Design review of a minibinder against a HicB-like antitoxin

The target is a Levilactobacillus protein containing a HicB-like antitoxin domain. Its sequence, which may cover just one domain, is: MAKTQIVVYPAVFIKDTETNTFTVIFPDIPSAISQADTLGMAMVNAEEVLGLMLYDEETRPVASPLKKIQEDYPRDQVQLVAVDLVKAGKMVSKPLVKKNTTIPADLAREASARGINFSAVLTNALKHELEKA

The site combines a strand, Ile33 to Ala36, with a helix bearing the hydrophobic Val49, Leu52 and Met53. The target's acidic Asp37, Glu48, Asp56 and Glu57 also take part, as do Leu96 and Lys98 in a loop.

The starting binder is a helical protein of 72 residues: SEARLFRELFDAIVKRDPERVEDALESILRRRRGGLSPEGREMAERIEVAAERGDFKEAWKMMRALQESLRQ

A model of the two together, with the target as the first chain:
């Protein structure tokens, strides 16, 4: 079982000046289109989507050379994006599940009013309980 | 904005969280000006079904198709 499997593809970061957002495309992987409000988030999202599209593919497109993509998109930011497909696959194999539960109504209302993420709190509490010997 | 409405759906799918996918889709249906066409509602249902069965790659692809349909 491989511990890592790094793949690299050129990505094009297209700034939409009307909305002031970034669209990221991978010319070799058409389904891996993403968007973000900032370049930094666009880089994060691009890696995540690349992994999501490729983690379970037995065969993958050959990556185009960076220089060719730069020539095709001379006015856009073009750069390589890498992802670890083993890590991406592990993210998918740990699915989140719905658990119906009952909590006091006043607690639920107050937590909702404060914007508390119920599933995040529950997950952390369960992790703590599971660490007890 | 419409980008903000879909940002939560984007994050829910990437984080593989079917409850958040359902909530985000409900928010889009409730808060989007003009709502969704019958075709858009069908796409939203398919996103939810895909997420519920753990098929987040399909959920992502259908979300992209829904977004594309709304730009026209």

All structures and binding outcomes here come from computation, not experiment. Each round mutates the best design so far, called the parent.

The first round puts glutamate in place of Lys57 and methionine in place of Arg64, and the result is expected to be a weaker binder. In the parent's fourth helix, Lys57 forms salt bridges with the target's Asp56 and Glu57, while Arg64 rests on target Ile33. The variant cannot be placed reliably. Charge repulsion is plausible, but the mutations' effects cannot be separated.

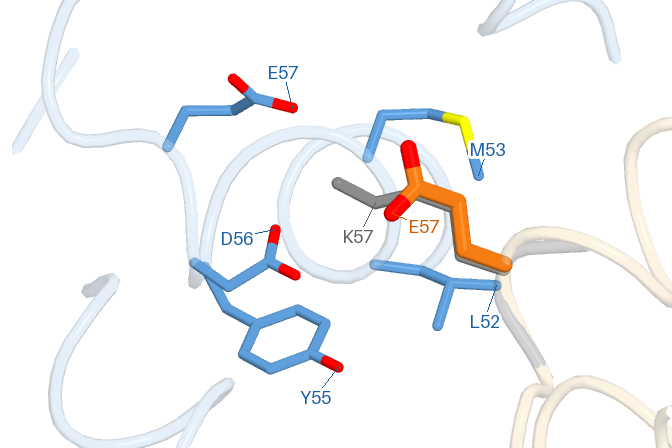
Glutamate (orange) in place of Lys57 (gray), overlaid on the parent's pose, with target Met53, Asp56 and Glu57 (blue). These views use one predicted model apiece and draw its polar contacts as dashes; a bond that most other predictions lack is treated as absent in the text.

Isoleucine in place of Glu52, in the third helix, leaves predicted binding about the same. A salt bridge to target Lys98 gives way to a glancing contact with target Leu96, suggesting that the bridge contributes little.

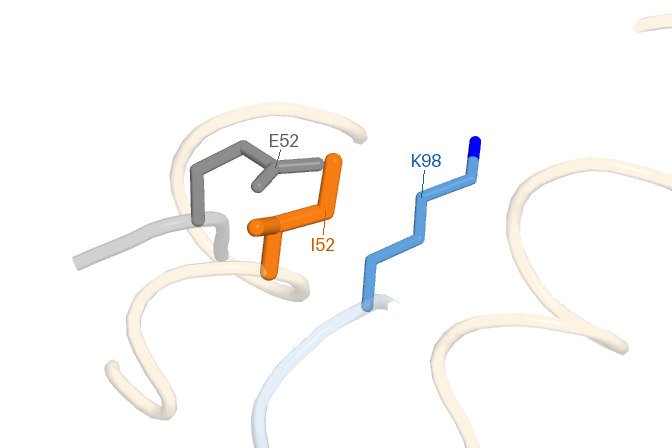
Isoleucine in place of Glu52, with target Lys98.

With valine in place of Arg16 and arginine in place of Glu19, the design is expected to match the parent. Valine keeps the binder loop's contact with target Met91 and Val92. Target Lys98 loses its contacts with binder positions 19, 22 and 52, apparently at little cost.

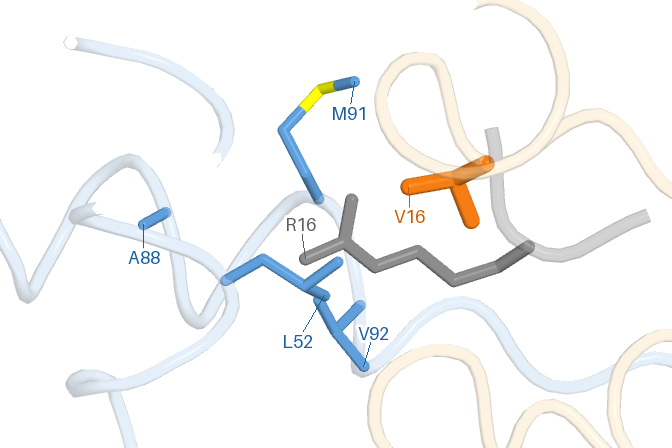
Valine in place of Arg16, with target Met91 and Val92.

Leucine in place of Pro18, in the second helix, makes no clear difference to expected binding. Proline lies against target Leu96, whereas leucine finds no lasting partner, so this contact also seems dispensable. The starting design remains the parent.

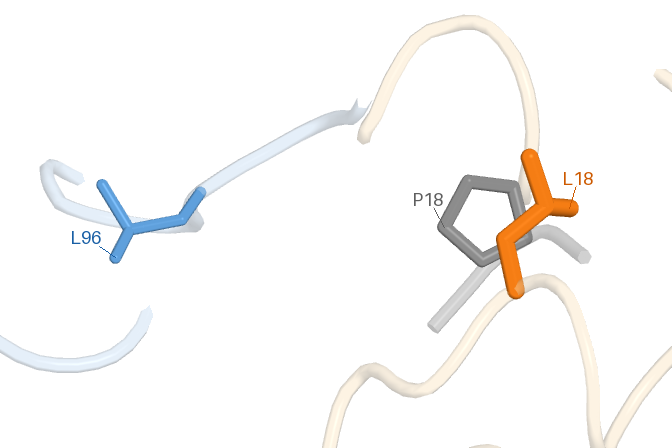
Leucine in place of Pro18, with target Leu96.

Glutamine in place of Arg7, together with aspartate in place of Lys57, is expected to give a weaker binder. The pair removes the positive charges facing target Asp37, Asp56 and Glu57, and no dependable binding arrangement emerges. Lost charge pairing may be responsible, though neither mutation is tested alone.

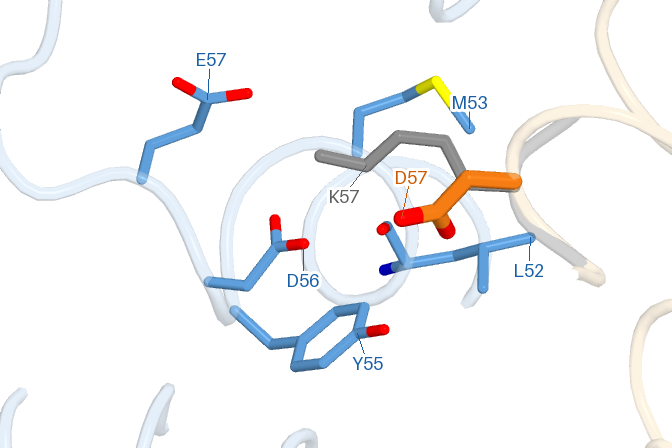
Aspartate in place of Lys57, overlaid on the parent's pose, with target Asp56 and Glu57.

Leucine in place of both Val14 and Lys61 is expected to make a stronger binder. In the first helix, position 14 shifts from target Glu48 to the nonpolar Val49. In the fourth, Leu61 settles against target Met53, which lysine only grazes. Better hydrophobic packing may outweigh the lost salt bridge between binder Lys15 and target Glu48. Their separate shares are unknown, and both leucines carry forward.

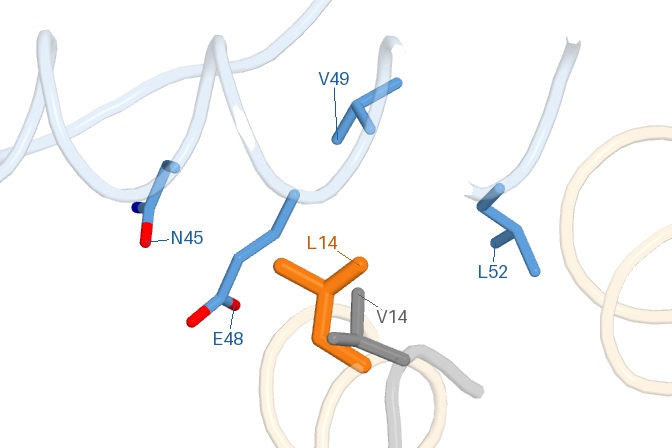
Leucine in place of Val14, with target Asn45, Glu48 and Val49.

Tryptophan in place of Phe56 yields a binder of similar predicted strength and is not kept. Either ring on the fourth helix only brushes target Leu52, so the extra bulk finds little to engage.

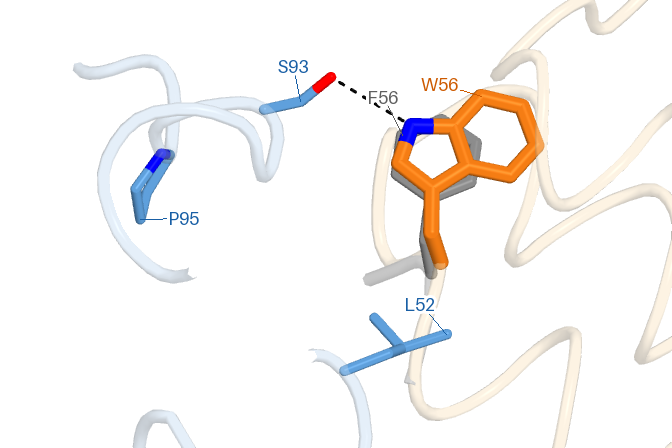
Tryptophan in place of Phe56, with target Leu52 and Pro95.

With leucine in place of Arg64, the design is expected to be a stronger binder. Leucine retains the contact with target Ile33 and adds one with target Ser31. A compact nonpolar side chain probably suits the isoleucine better than a long, charged one. This design becomes the parent.

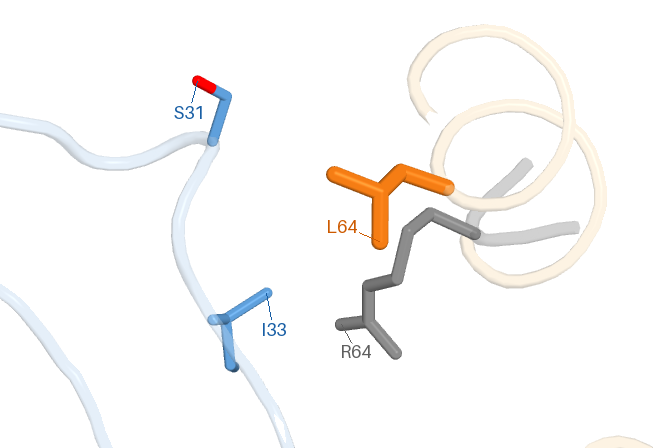
Leucine in place of Arg64, with target Ser31 and Ile33.

Phenylalanine in place of Leu61 weakens predicted binding. The ring presses on target Ser31 and Met53, which leucine only skims in this parent, but binder Lys57 loses its contact with target Tyr55. The added bulk may disturb the neighboring fit, and Leu61 stays.

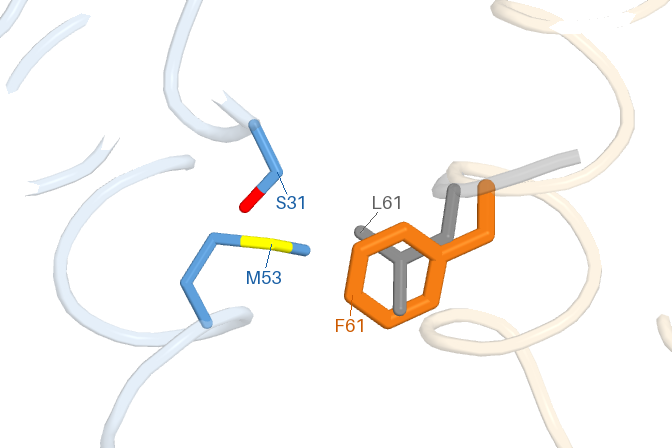
Phenylalanine in place of Leu61, with target Ser31 and Met53.

The next round tries arginine in place of Lys57, and a weaker binder is expected. The salt bridges to target Asp56 and Glu57 survive, and others form at target Lys98. However, the side chain's hydrogen bond moves from the backbone of target Met53 to that of Leu52, and its packing against Asp56 disappears. Lysine's shape seems to matter as well as its charge.

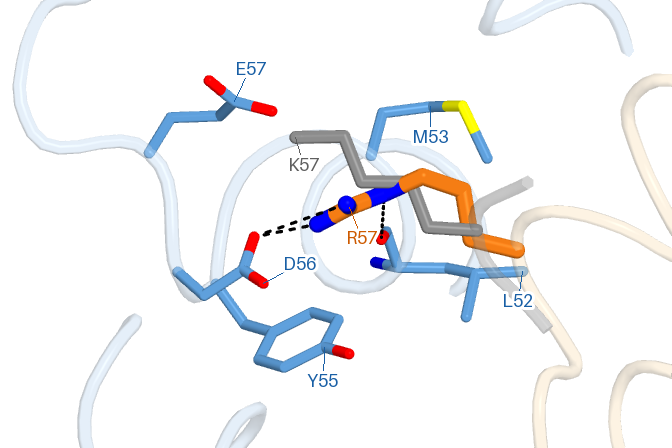
Arginine in place of Lys57, with target Leu52, Met53, Asp56 and Glu57.

Valine in place of Arg7 and leucine in place of Pro18 leave expected binding essentially unchanged. Position 7, in the first helix, trades its salt bridge with target Asp37 for packing against Gln35 and Ala36, while binder Arg4 takes over the bridge. Binder Trp60 gains a hydrogen bond to the backbone of target Ile33, and position 18 loses target Leu96. Gains and losses may cancel, and the parent stands.

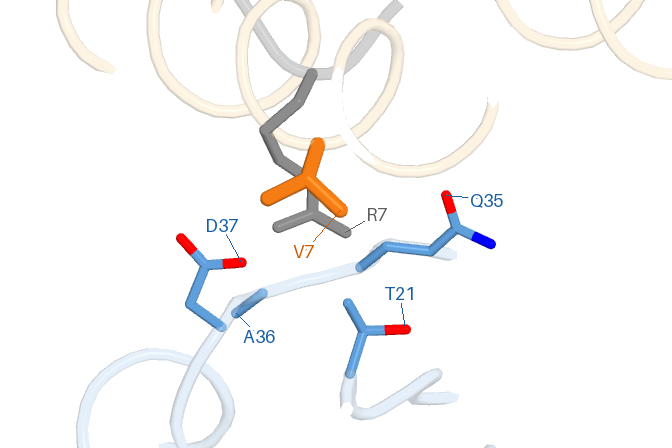
Valine in place of Arg7, with target Gln35, Ala36 and Asp37.

Serine in place of Lys57 plus glutamate in place of Leu64 is expected to produce a far weaker binder. The complex is too uncertain to show new contacts. Serine presumably cannot replace lysine's salt bridges, and glutamate would put a charge against the hydrophobic target Ile33. Either or both could explain the loss.

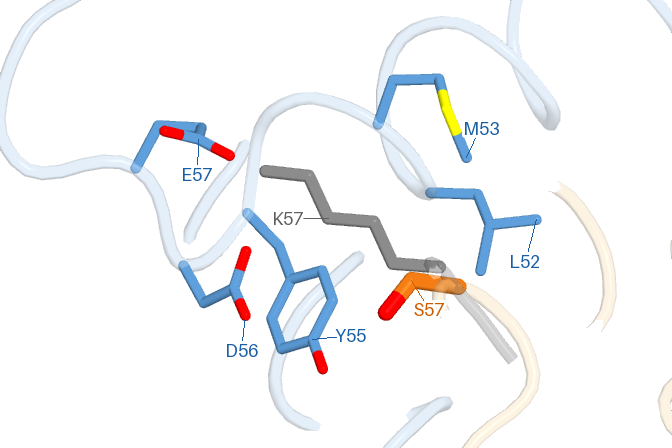
Serine in place of Lys57, with target Met53, Asp56 and Glu57.

With valine in place of Arg7 and histidine in place of Trp60, the design is expected to be a far stronger binder. Val7 nestles against target Thr21, Gln35 and Ala36, and binder Arg4 again pairs with target Asp37. In the fourth helix, His60 preserves tryptophan's packing against target Val49, Leu52 and Met53 and its hydrogen bond to the Ser31 backbone, while adding one to the Ile33 backbone.

Histidine's smaller polar ring may fit better between the target's helix and strand. The added bond alone is an incomplete explanation, since tryptophan also makes it in the earlier Val7 variant without a net gain. Both mutations carry forward.

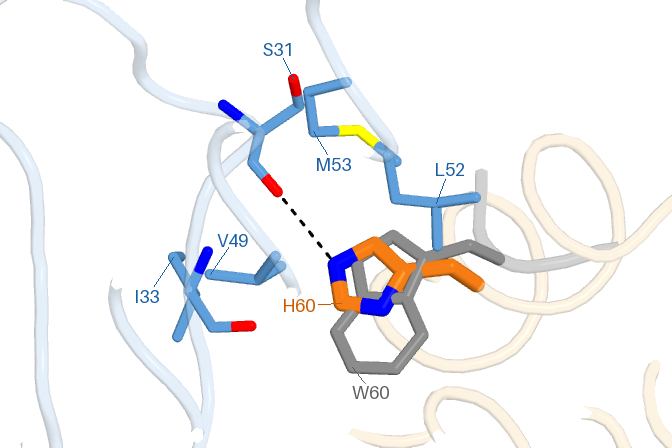
Histidine in place of Trp60, with target Ser31, Ile33, Val49, Leu52 and Met53.

Valine in place of Lys57 and leucine in place of His60 sharply reduce predicted binding. Neither side chain can make the parent's hydrogen bonds or salt bridges, and the variant has no convincing placement on the target. Hydrophobicity alone seems insufficient for this pair of positions.

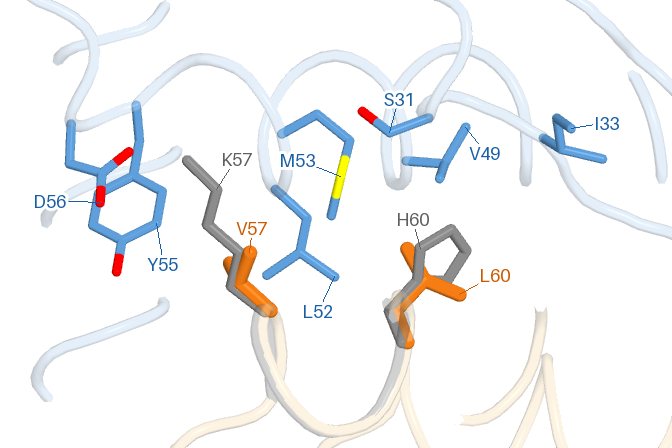
Valine in place of Lys57 and leucine in place of His60, overlaid on the parent's pose, with target Ile33, Met53 and Asp56.

Combining serine in place of Glu22 with tryptophan in place of Lys57 is expected to give a much weaker binder. How it would sit on the target is unresolved. Glu22, in the second helix, has no stable target contact in the parent, so exchanging lysine for a bulky neutral ring is the likelier cause.

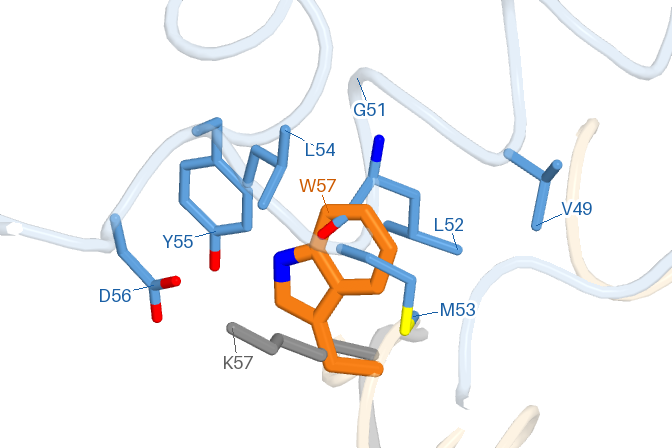
Tryptophan in place of Lys57, overlaid on the parent's pose, with target Leu52, Met53 and Asp56.

Phenylalanine in place of His60 is predicted to bind far more weakly. The ring still meets target Val49, Leu52 and Met53 but cannot hydrogen-bond to the backbone of Ser31 or Ile33, and binder Val7 loses touch with target Thr21. This single mutation suggests that histidine's ring nitrogens matter to its fit.

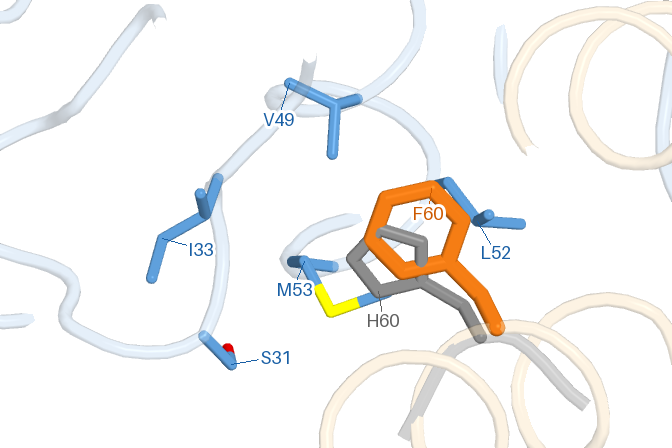
Phenylalanine in place of His60, with target Ser31, Ile33 and Met53.

With serine in place of Val7, a weaker binder is expected. Serine hydrogen-bonds to target Gln35 and Asp37 but gives up valine's packing against Thr21, Gln35 and Ala36. Those bonds compete with water and probably fail to repay the loss.

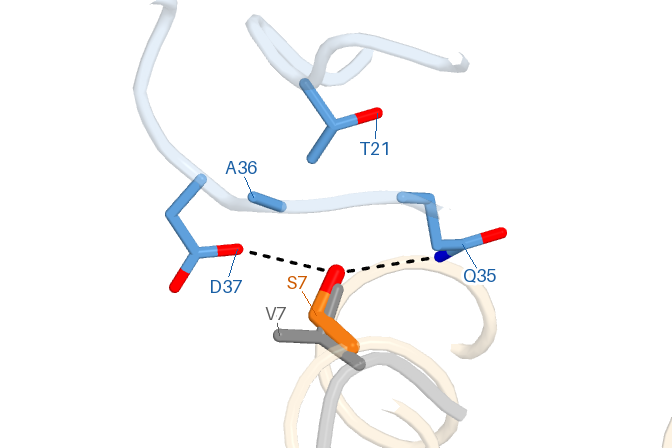
Serine in place of Val7, with target Thr21, Gln35, Ala36 and Asp37.

The best design overall carries Val7, Leu14, His60, Leu61 and Leu64. Its interface is modelled with confidence, and it is expected to be a far stronger binder than the starting design. Its sequence is: SEARLFVELFDAILKRDPERVEDALESILRRRRGGLSPEGREMAERIEVAAERGDFKEAHLMMLALQESLRQ

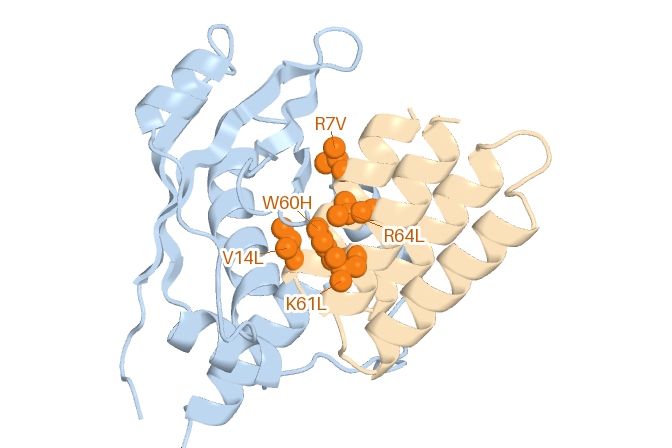
The final complex, with the target pale blue, the binder pale orange and the mutated side chains as orange spheres.

The predictions favor an interface carried by the binder's first and fourth helices. On the fourth, they favor lysine at 57 to reach target Asp56, Glu57 and the Met53 backbone, histidine at 60 to combine hydrophobic packing with backbone hydrogen bonds, and leucine at 64 to cover target Ile33. On the first, Val7 and Phe10 lie along the target strand while Arg4 pairs with target Asp37, although positions 4 and 10 are never varied. Leucines at binder positions 14 and 61 are supported as a pair.

The predictions argue against replacing binder Lys57, even with arginine, which is the only substitute tested there alone. They also disfavor a purely nonpolar side chain at 60, phenylalanine at 61 and serine at 7. Contacts with target Leu96 and Lys98 come and go with little apparent effect on expected binding.